# Designing a minibinder for an Mss4-like protein

The target is an Mss4-like protein from Dictyostelia, possibly a single domain of a larger chain. The site consists of an exposed strand edge, a short neighbouring helix and the surrounding loops. The binder is an 82-residue minibinder with one strand and three helices. Every structure and outcome here comes from prediction, and no binding was measured.

Target sequence: MENQQPGQQQQQQQEEEQPQLIEREIEGVTVIPPPFIQDPINSDTNIIQKQEVEPSTETRDDTSRDLLKTIHCRLCDCKILTPKNAKLVEKQITLIHKKQSNTAEELKYMWFLPDMFSFENIAFSKDVNATHKYLTCAECEAEVIGIHYISSKENYVAHDRIIYK

Starting binder sequence: QGFRMRMVDLNGGDGEDDSEFLYDMTEDLIEYYKKNGIVLSEEQKRALYDEYEYVKENPEEEYLFFKFIERFMRAVEEENQQ

Substitutions always refer to the binder. Each variant is built on and compared with the working design, the best one so far.

## The strand and the loops

Problem: What does E61K, a charge reversal in a binder loop, do to the starting design?

Solution: Predicted binding is unchanged, and the substitution is dropped. Neither side chain makes a lasting contact with the target, so the charge probably has little to act on.

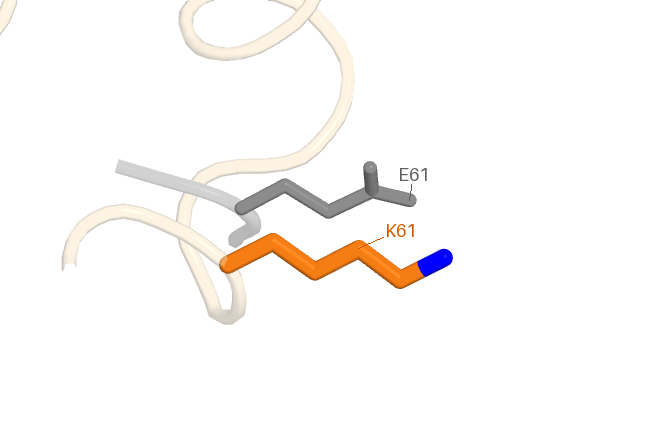
E61K is shown with the old side chain gray and the new one orange; target residues, blue in these close-ups, are too distant to appear here. Only one of the repeated predictions is pictured each time, with dashes for its possible hydrogen bonds; some don't hold up in repeat predictions, and the text doesn't count them.

Problem: How does R4L, in the binder's strand, compare?

Solution: It is predicted to be neutral and is not kept. Leucine gives up the salt bridge to target E139 but lies against target A138 and E139, and the backbone hydrogen bonds to target E120 and I122 survive. Binder D18 also loses its salt bridge to target K133. Backbone pairing seems to matter more at position 4 than charge.

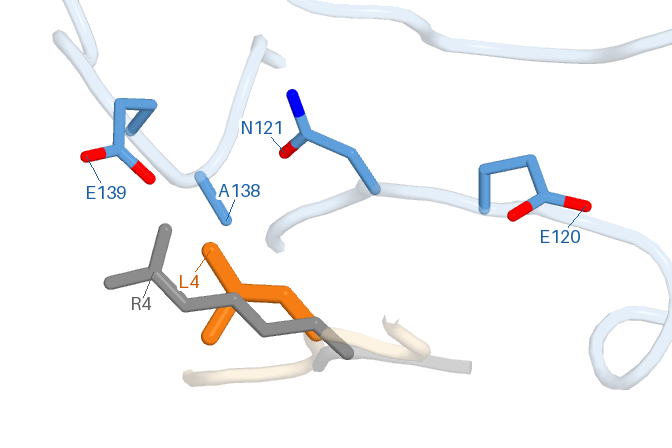
R4L is shown with target E120, N121, A138 and E139.

Problem: What follows from N11F+Y54F, in the loop after the strand and in the second helix?

Solution: The pair gives a predicted gain and becomes the working design. Binder N11 only grazes target P40, whereas F11 nestles among target I37, P40, I96, V128 and Y134. Position 54 stays off the interface. Burying an aromatic ring in this hydrophobic patch is the likely cause, although neither substitution is tested alone.

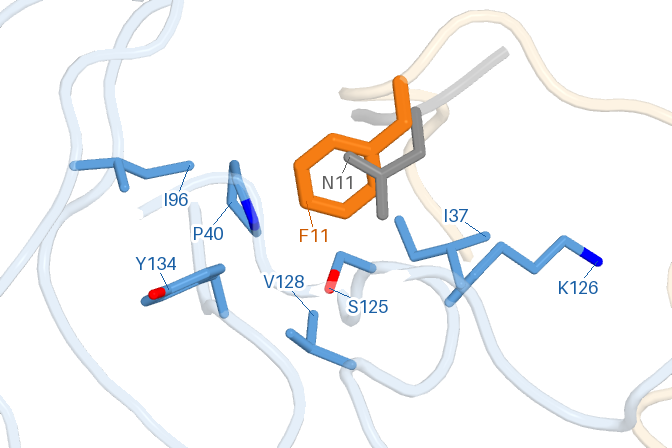
N11F is shown with target I37, P40, I96, S125, K126, V128 and Y134.

## Along the strand edge

Problem: How does the strand respond to R4L+M5Q?

Solution: The variant is predicted to bind more weakly and is discarded. L4 again lacks the salt bridge to target E139. Binder M5 rests against target M116, F117, I122 and F124; Q5 keeps I122 and F124 and hydrogen-bonds to the M116 backbone, but leaves F117. Since R4L alone is neutral in the starting design, suspicion falls on placing a polar amide in this hydrophobic cluster.

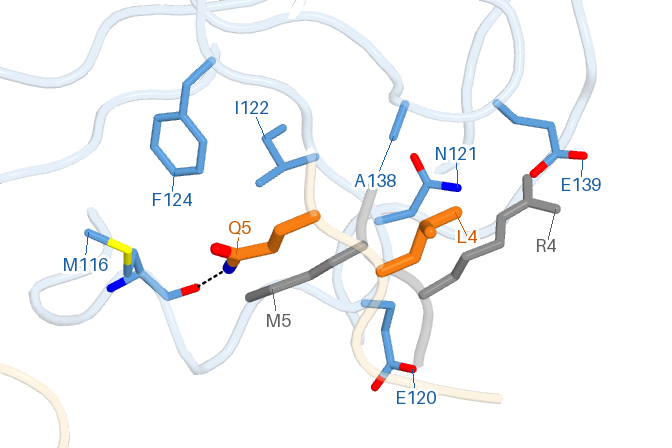
R4L+M5Q is shown with target M116, E120, N121, I122, F124, A138 and E139.

Problem: What happens with M5H+V8I, in the strand and just beyond it?

Solution: This is a predicted loss, so the working design stands. Like glutamine, H5 hydrogen-bonds to the backbone of target M116 and loses target F117, though it also reaches target F119. I8 keeps its backbone pairing with target F124 but trades packing there for target T136. Either substitution could be responsible, but the recurring pattern suggests that a hydrogen bond poorly replaces methionine's nonpolar packing.

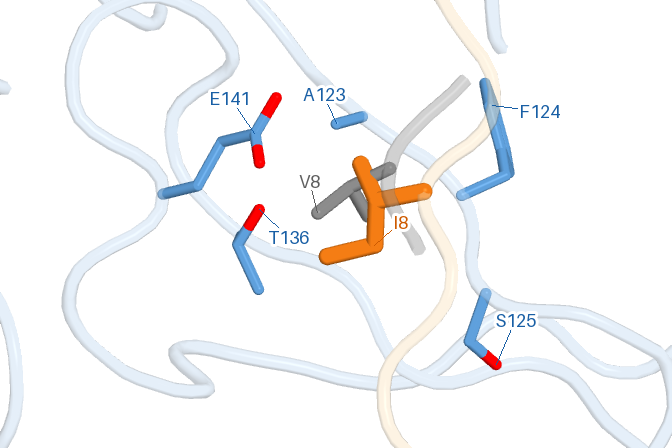
V8I is shown with target A123, F124, S125, T136 and E141.

Problem: What is the effect of the conservative substitution R4K?

Solution: The variant ranks about level and is set aside. Lysine retains the backbone pairing and the salt bridge to target E139. It lacks arginine's hydrogen bond to target N121, which appears dispensable.

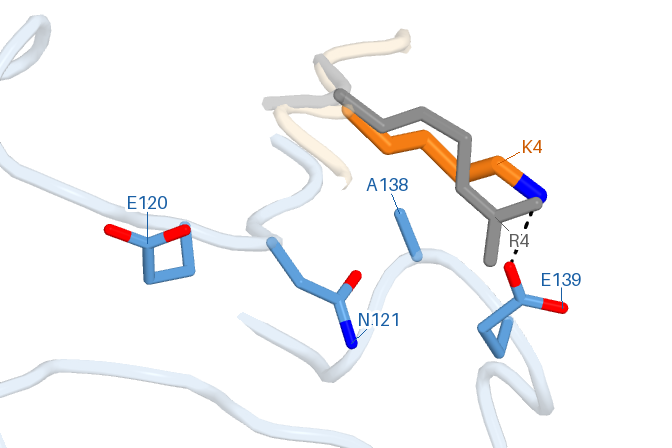
R4K is shown with target E120, N121, A138 and E139.

## The loops and the helical face

Problem: What does G15D do in the loop before the first helix?

Solution: Predicted binding stays the same, and G15 remains. Neither residue engages the target consistently, so the added carboxylate has no stable partner there.

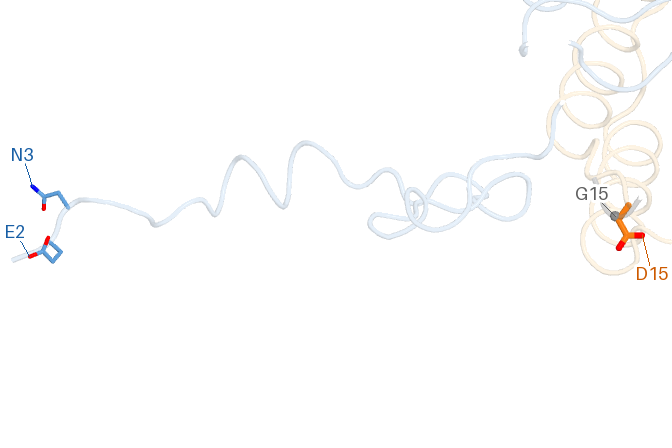
G15D is shown with target E2 and N3.

Problem: How does Q1R+Y32F, at the N-terminus and in the first helix, fare?

Solution: The pair is predicted to be neutral and is not adopted. R1 turns a glancing contact with target E120 into a salt bridge, perhaps worth little at an exposed chain end. F32 sits against target D115 and F117 just as tyrosine does, suggesting that the hydroxyl is optional.

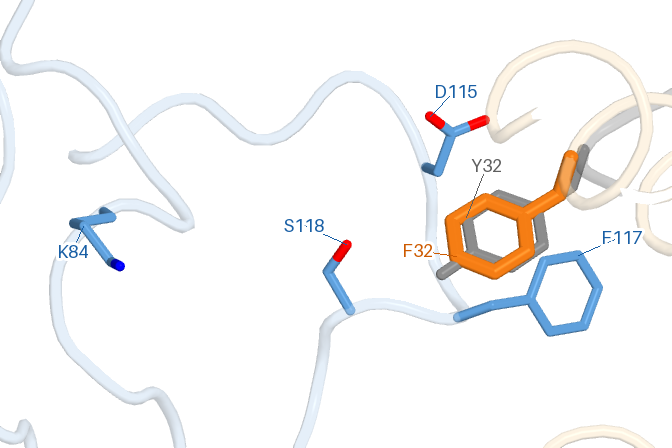
Y32F is shown with target K84, D115, F117 and S118.

Problem: What comes of V8Y+F21H, just past the strand and in the first helix?

Solution: The result is a large predicted loss, and the variant is rejected. Binder F21 lies against target M116, F124 and K133, whereas H21 only brushes target P34 and D127. The bulkier Y8 adds contacts with target K98 and T136 and a hydrogen bond to the backbone of target Y134. However, the binder shifts, and its F11 loses target I37 and I96. Lost hydrophobic packing at 21, crowding at 8, or both could be to blame.

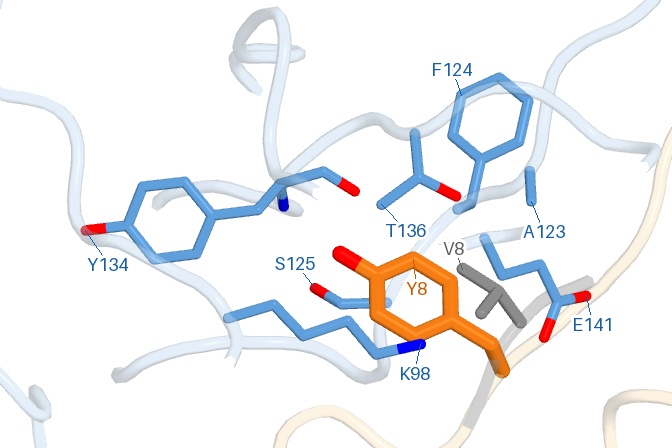
V8Y is shown with target K98, A123, F124, S125, Y134, T136 and E141.

Problem: What does M73R do in the third helix?

Solution: It is predicted to bind more tightly and joins the working design. Methionine simply leans on target F117. Arginine's long side chain keeps that contact and adds a hydrogen bond to the F117 backbone. This combination plausibly explains the gain, which comes even though binder F3 loses its own contact with F117.

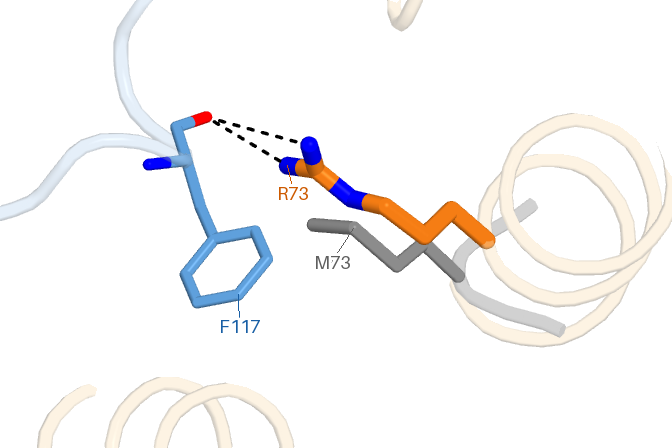
M73R is shown with target F117.

## The strand beside the acidic loop

Problem: With R73 in place, how does R4L compare?

Solution: Predicted binding is again unchanged, and R4 stays. Leucine preserves the backbone pairing and replaces the salt bridge with packing against target N121 and E139, consistent with a tolerant position.

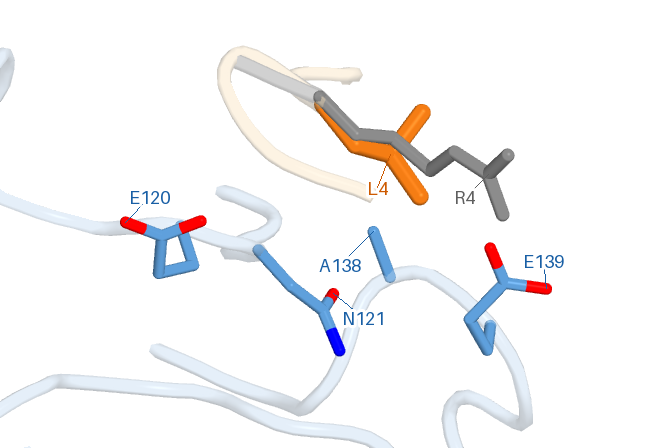
R4L is shown with target E120, N121, A138 and E139, with the old binder laid onto the new pose.

Problem: And what does R4K do in this background?

Solution: It ranks alongside the working design, which is retained. Lysine reproduces arginine's contacts, including the salt bridge to target E139. Binder R6 loses a hydrogen bond to the backbone of target A138, at no evident cost.

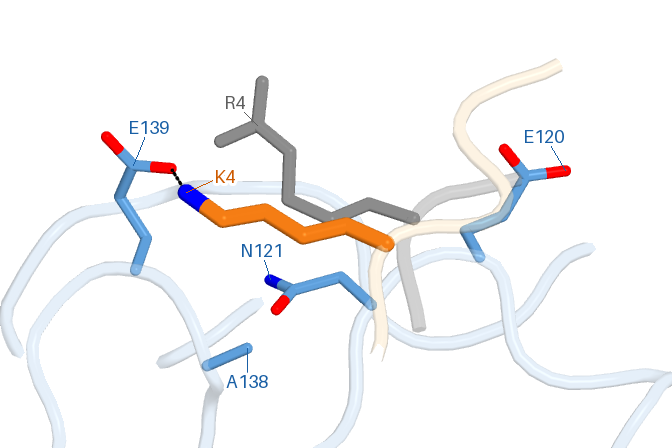
R4K is shown with target E120, N121, A138 and E139.

Problem: What is the effect of F3Y+R6N, just before the strand and within it?

Solution: There is neither a predicted gain nor a loss, and the pair is dropped. Y3 keeps the backbone bond to target E120. N6 forfeits the salt bridge to target E141 and the contacts with target A123 and A138, yet still pairs with target I122 and F124. Here too, the backbone seems to do the essential work.

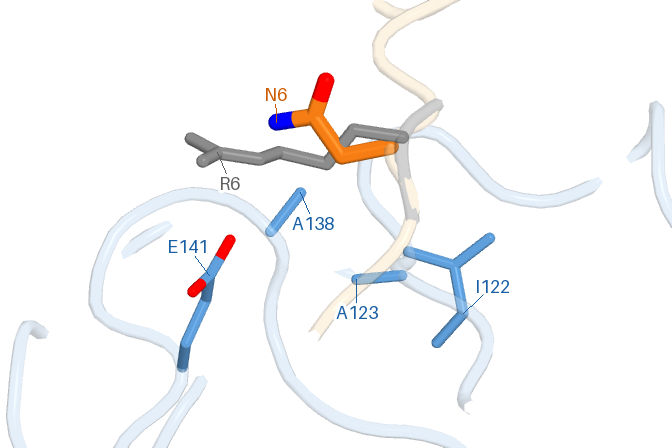
R6N is shown with target I122, A123, A138 and E141.

## The long loop and the helices

Problem: How does the loop substitution G13N fare?

Solution: It is predicted to be neutral and is not carried forward. Asparagine reaches target I37 and K126, where glycine has no lasting contact. The contacts do not explain why this brings no benefit.

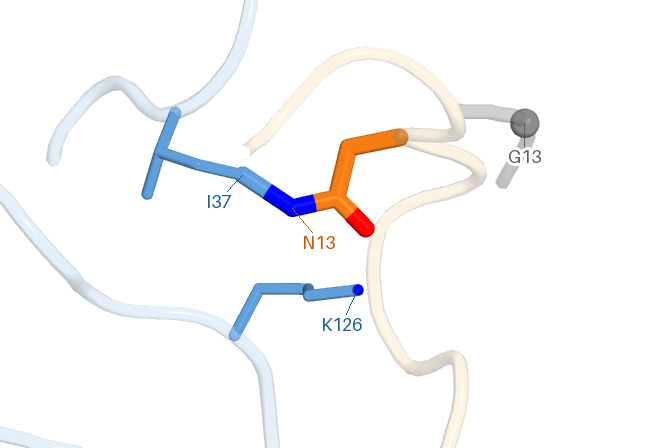
G13N is shown with target I37 and K126.

Problem: What happens with F68Q, in the third helix?

Solution: Predicted binding holds steady, and F68 stays. Neither residue has a regular partner on the target, which probably explains the indifference.

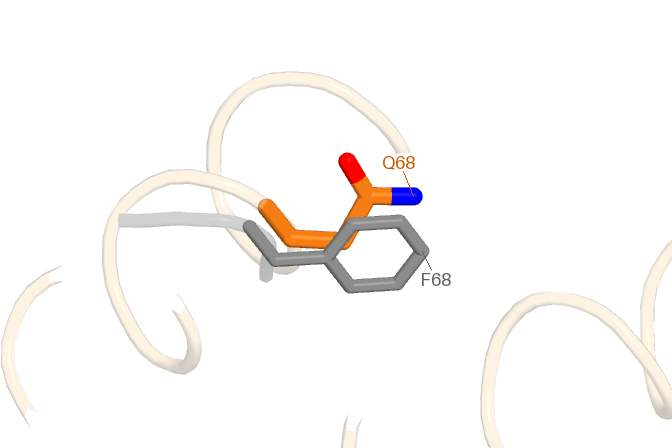
F68Q is shown with no target residue close enough to be drawn.

Problem: What does Y32L+R73F do across the first and third helices?

Solution: It is predicted to be strongly deleterious and is discarded. L32 still touches target F117 but loses target D115, as does the salt bridge from binder K35. F73 loses both the hydrogen bond and the packing that arginine makes with F117, and binder F3 returns to that residue. The grip on this target helix appears weakened from both sides, but the substitutions cannot be judged separately.

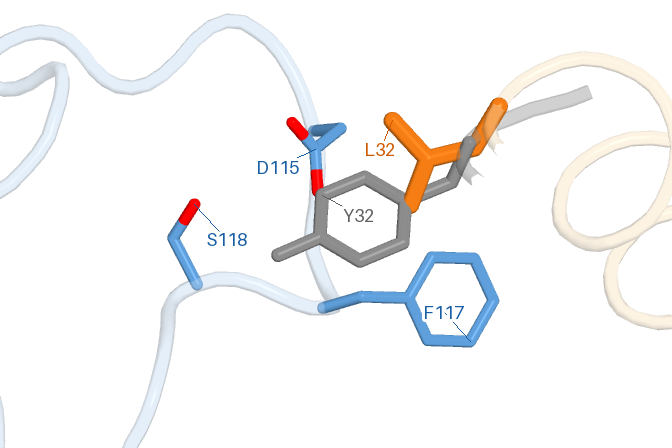
Y32L is shown with target D115, F117 and S118.

## What the target asks of a binder

The best design carries N11F+Y54F+M73R. It ranks higher than the start, and its interface is predicted with confidence.

Final binder sequence: QGFRMRMVDLFGGDGEDDSEFLYDMTEDLIEYYKKNGIVLSEEQKRALYDEYEFVKENPEEEYLFFKFIERFRRAVEEENQQ

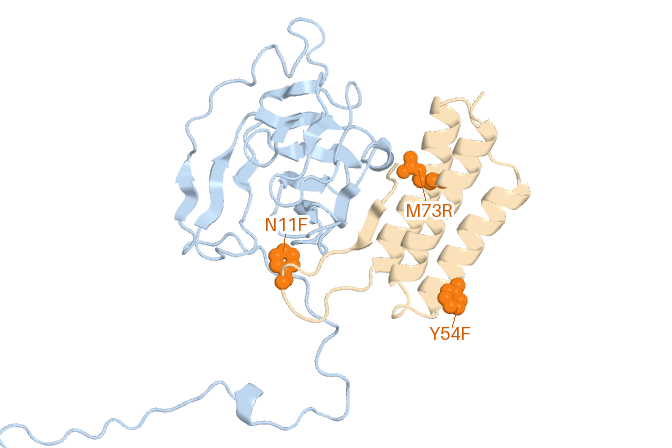
The final complex shows the target in pale blue, the binder in pale orange and the side chains that differ from the start as orange spheres.

The predictions favor a binder whose backbone, through positions 4, 6 and 8, pairs with target E120, I122 and F124. The side chains at 4 and 6 appear negotiable despite their salt bridges.

Around that strand, they favor hydrophobic packing: methionine at 5 and phenylalanine at 21 near target M116 and F124, compact valine at 8, and phenylalanine at 11 in the patch around target I37, I96 and Y134. Target F117 is enclosed by binder M5, M25, D28, L29, Y32 and R73. An aromatic ring seems to suit position 32, while arginine at 73 offers both packing and a backbone hydrogen bond.

The predictions discourage polar residues at 5, a bulky residue at 8 together with histidine at 21, and losing the ring at 32 together with the arginine at 73, though all these warnings come from paired substitutions. Extra peripheral contacts, or new charges away from the interface, bring no predicted gain.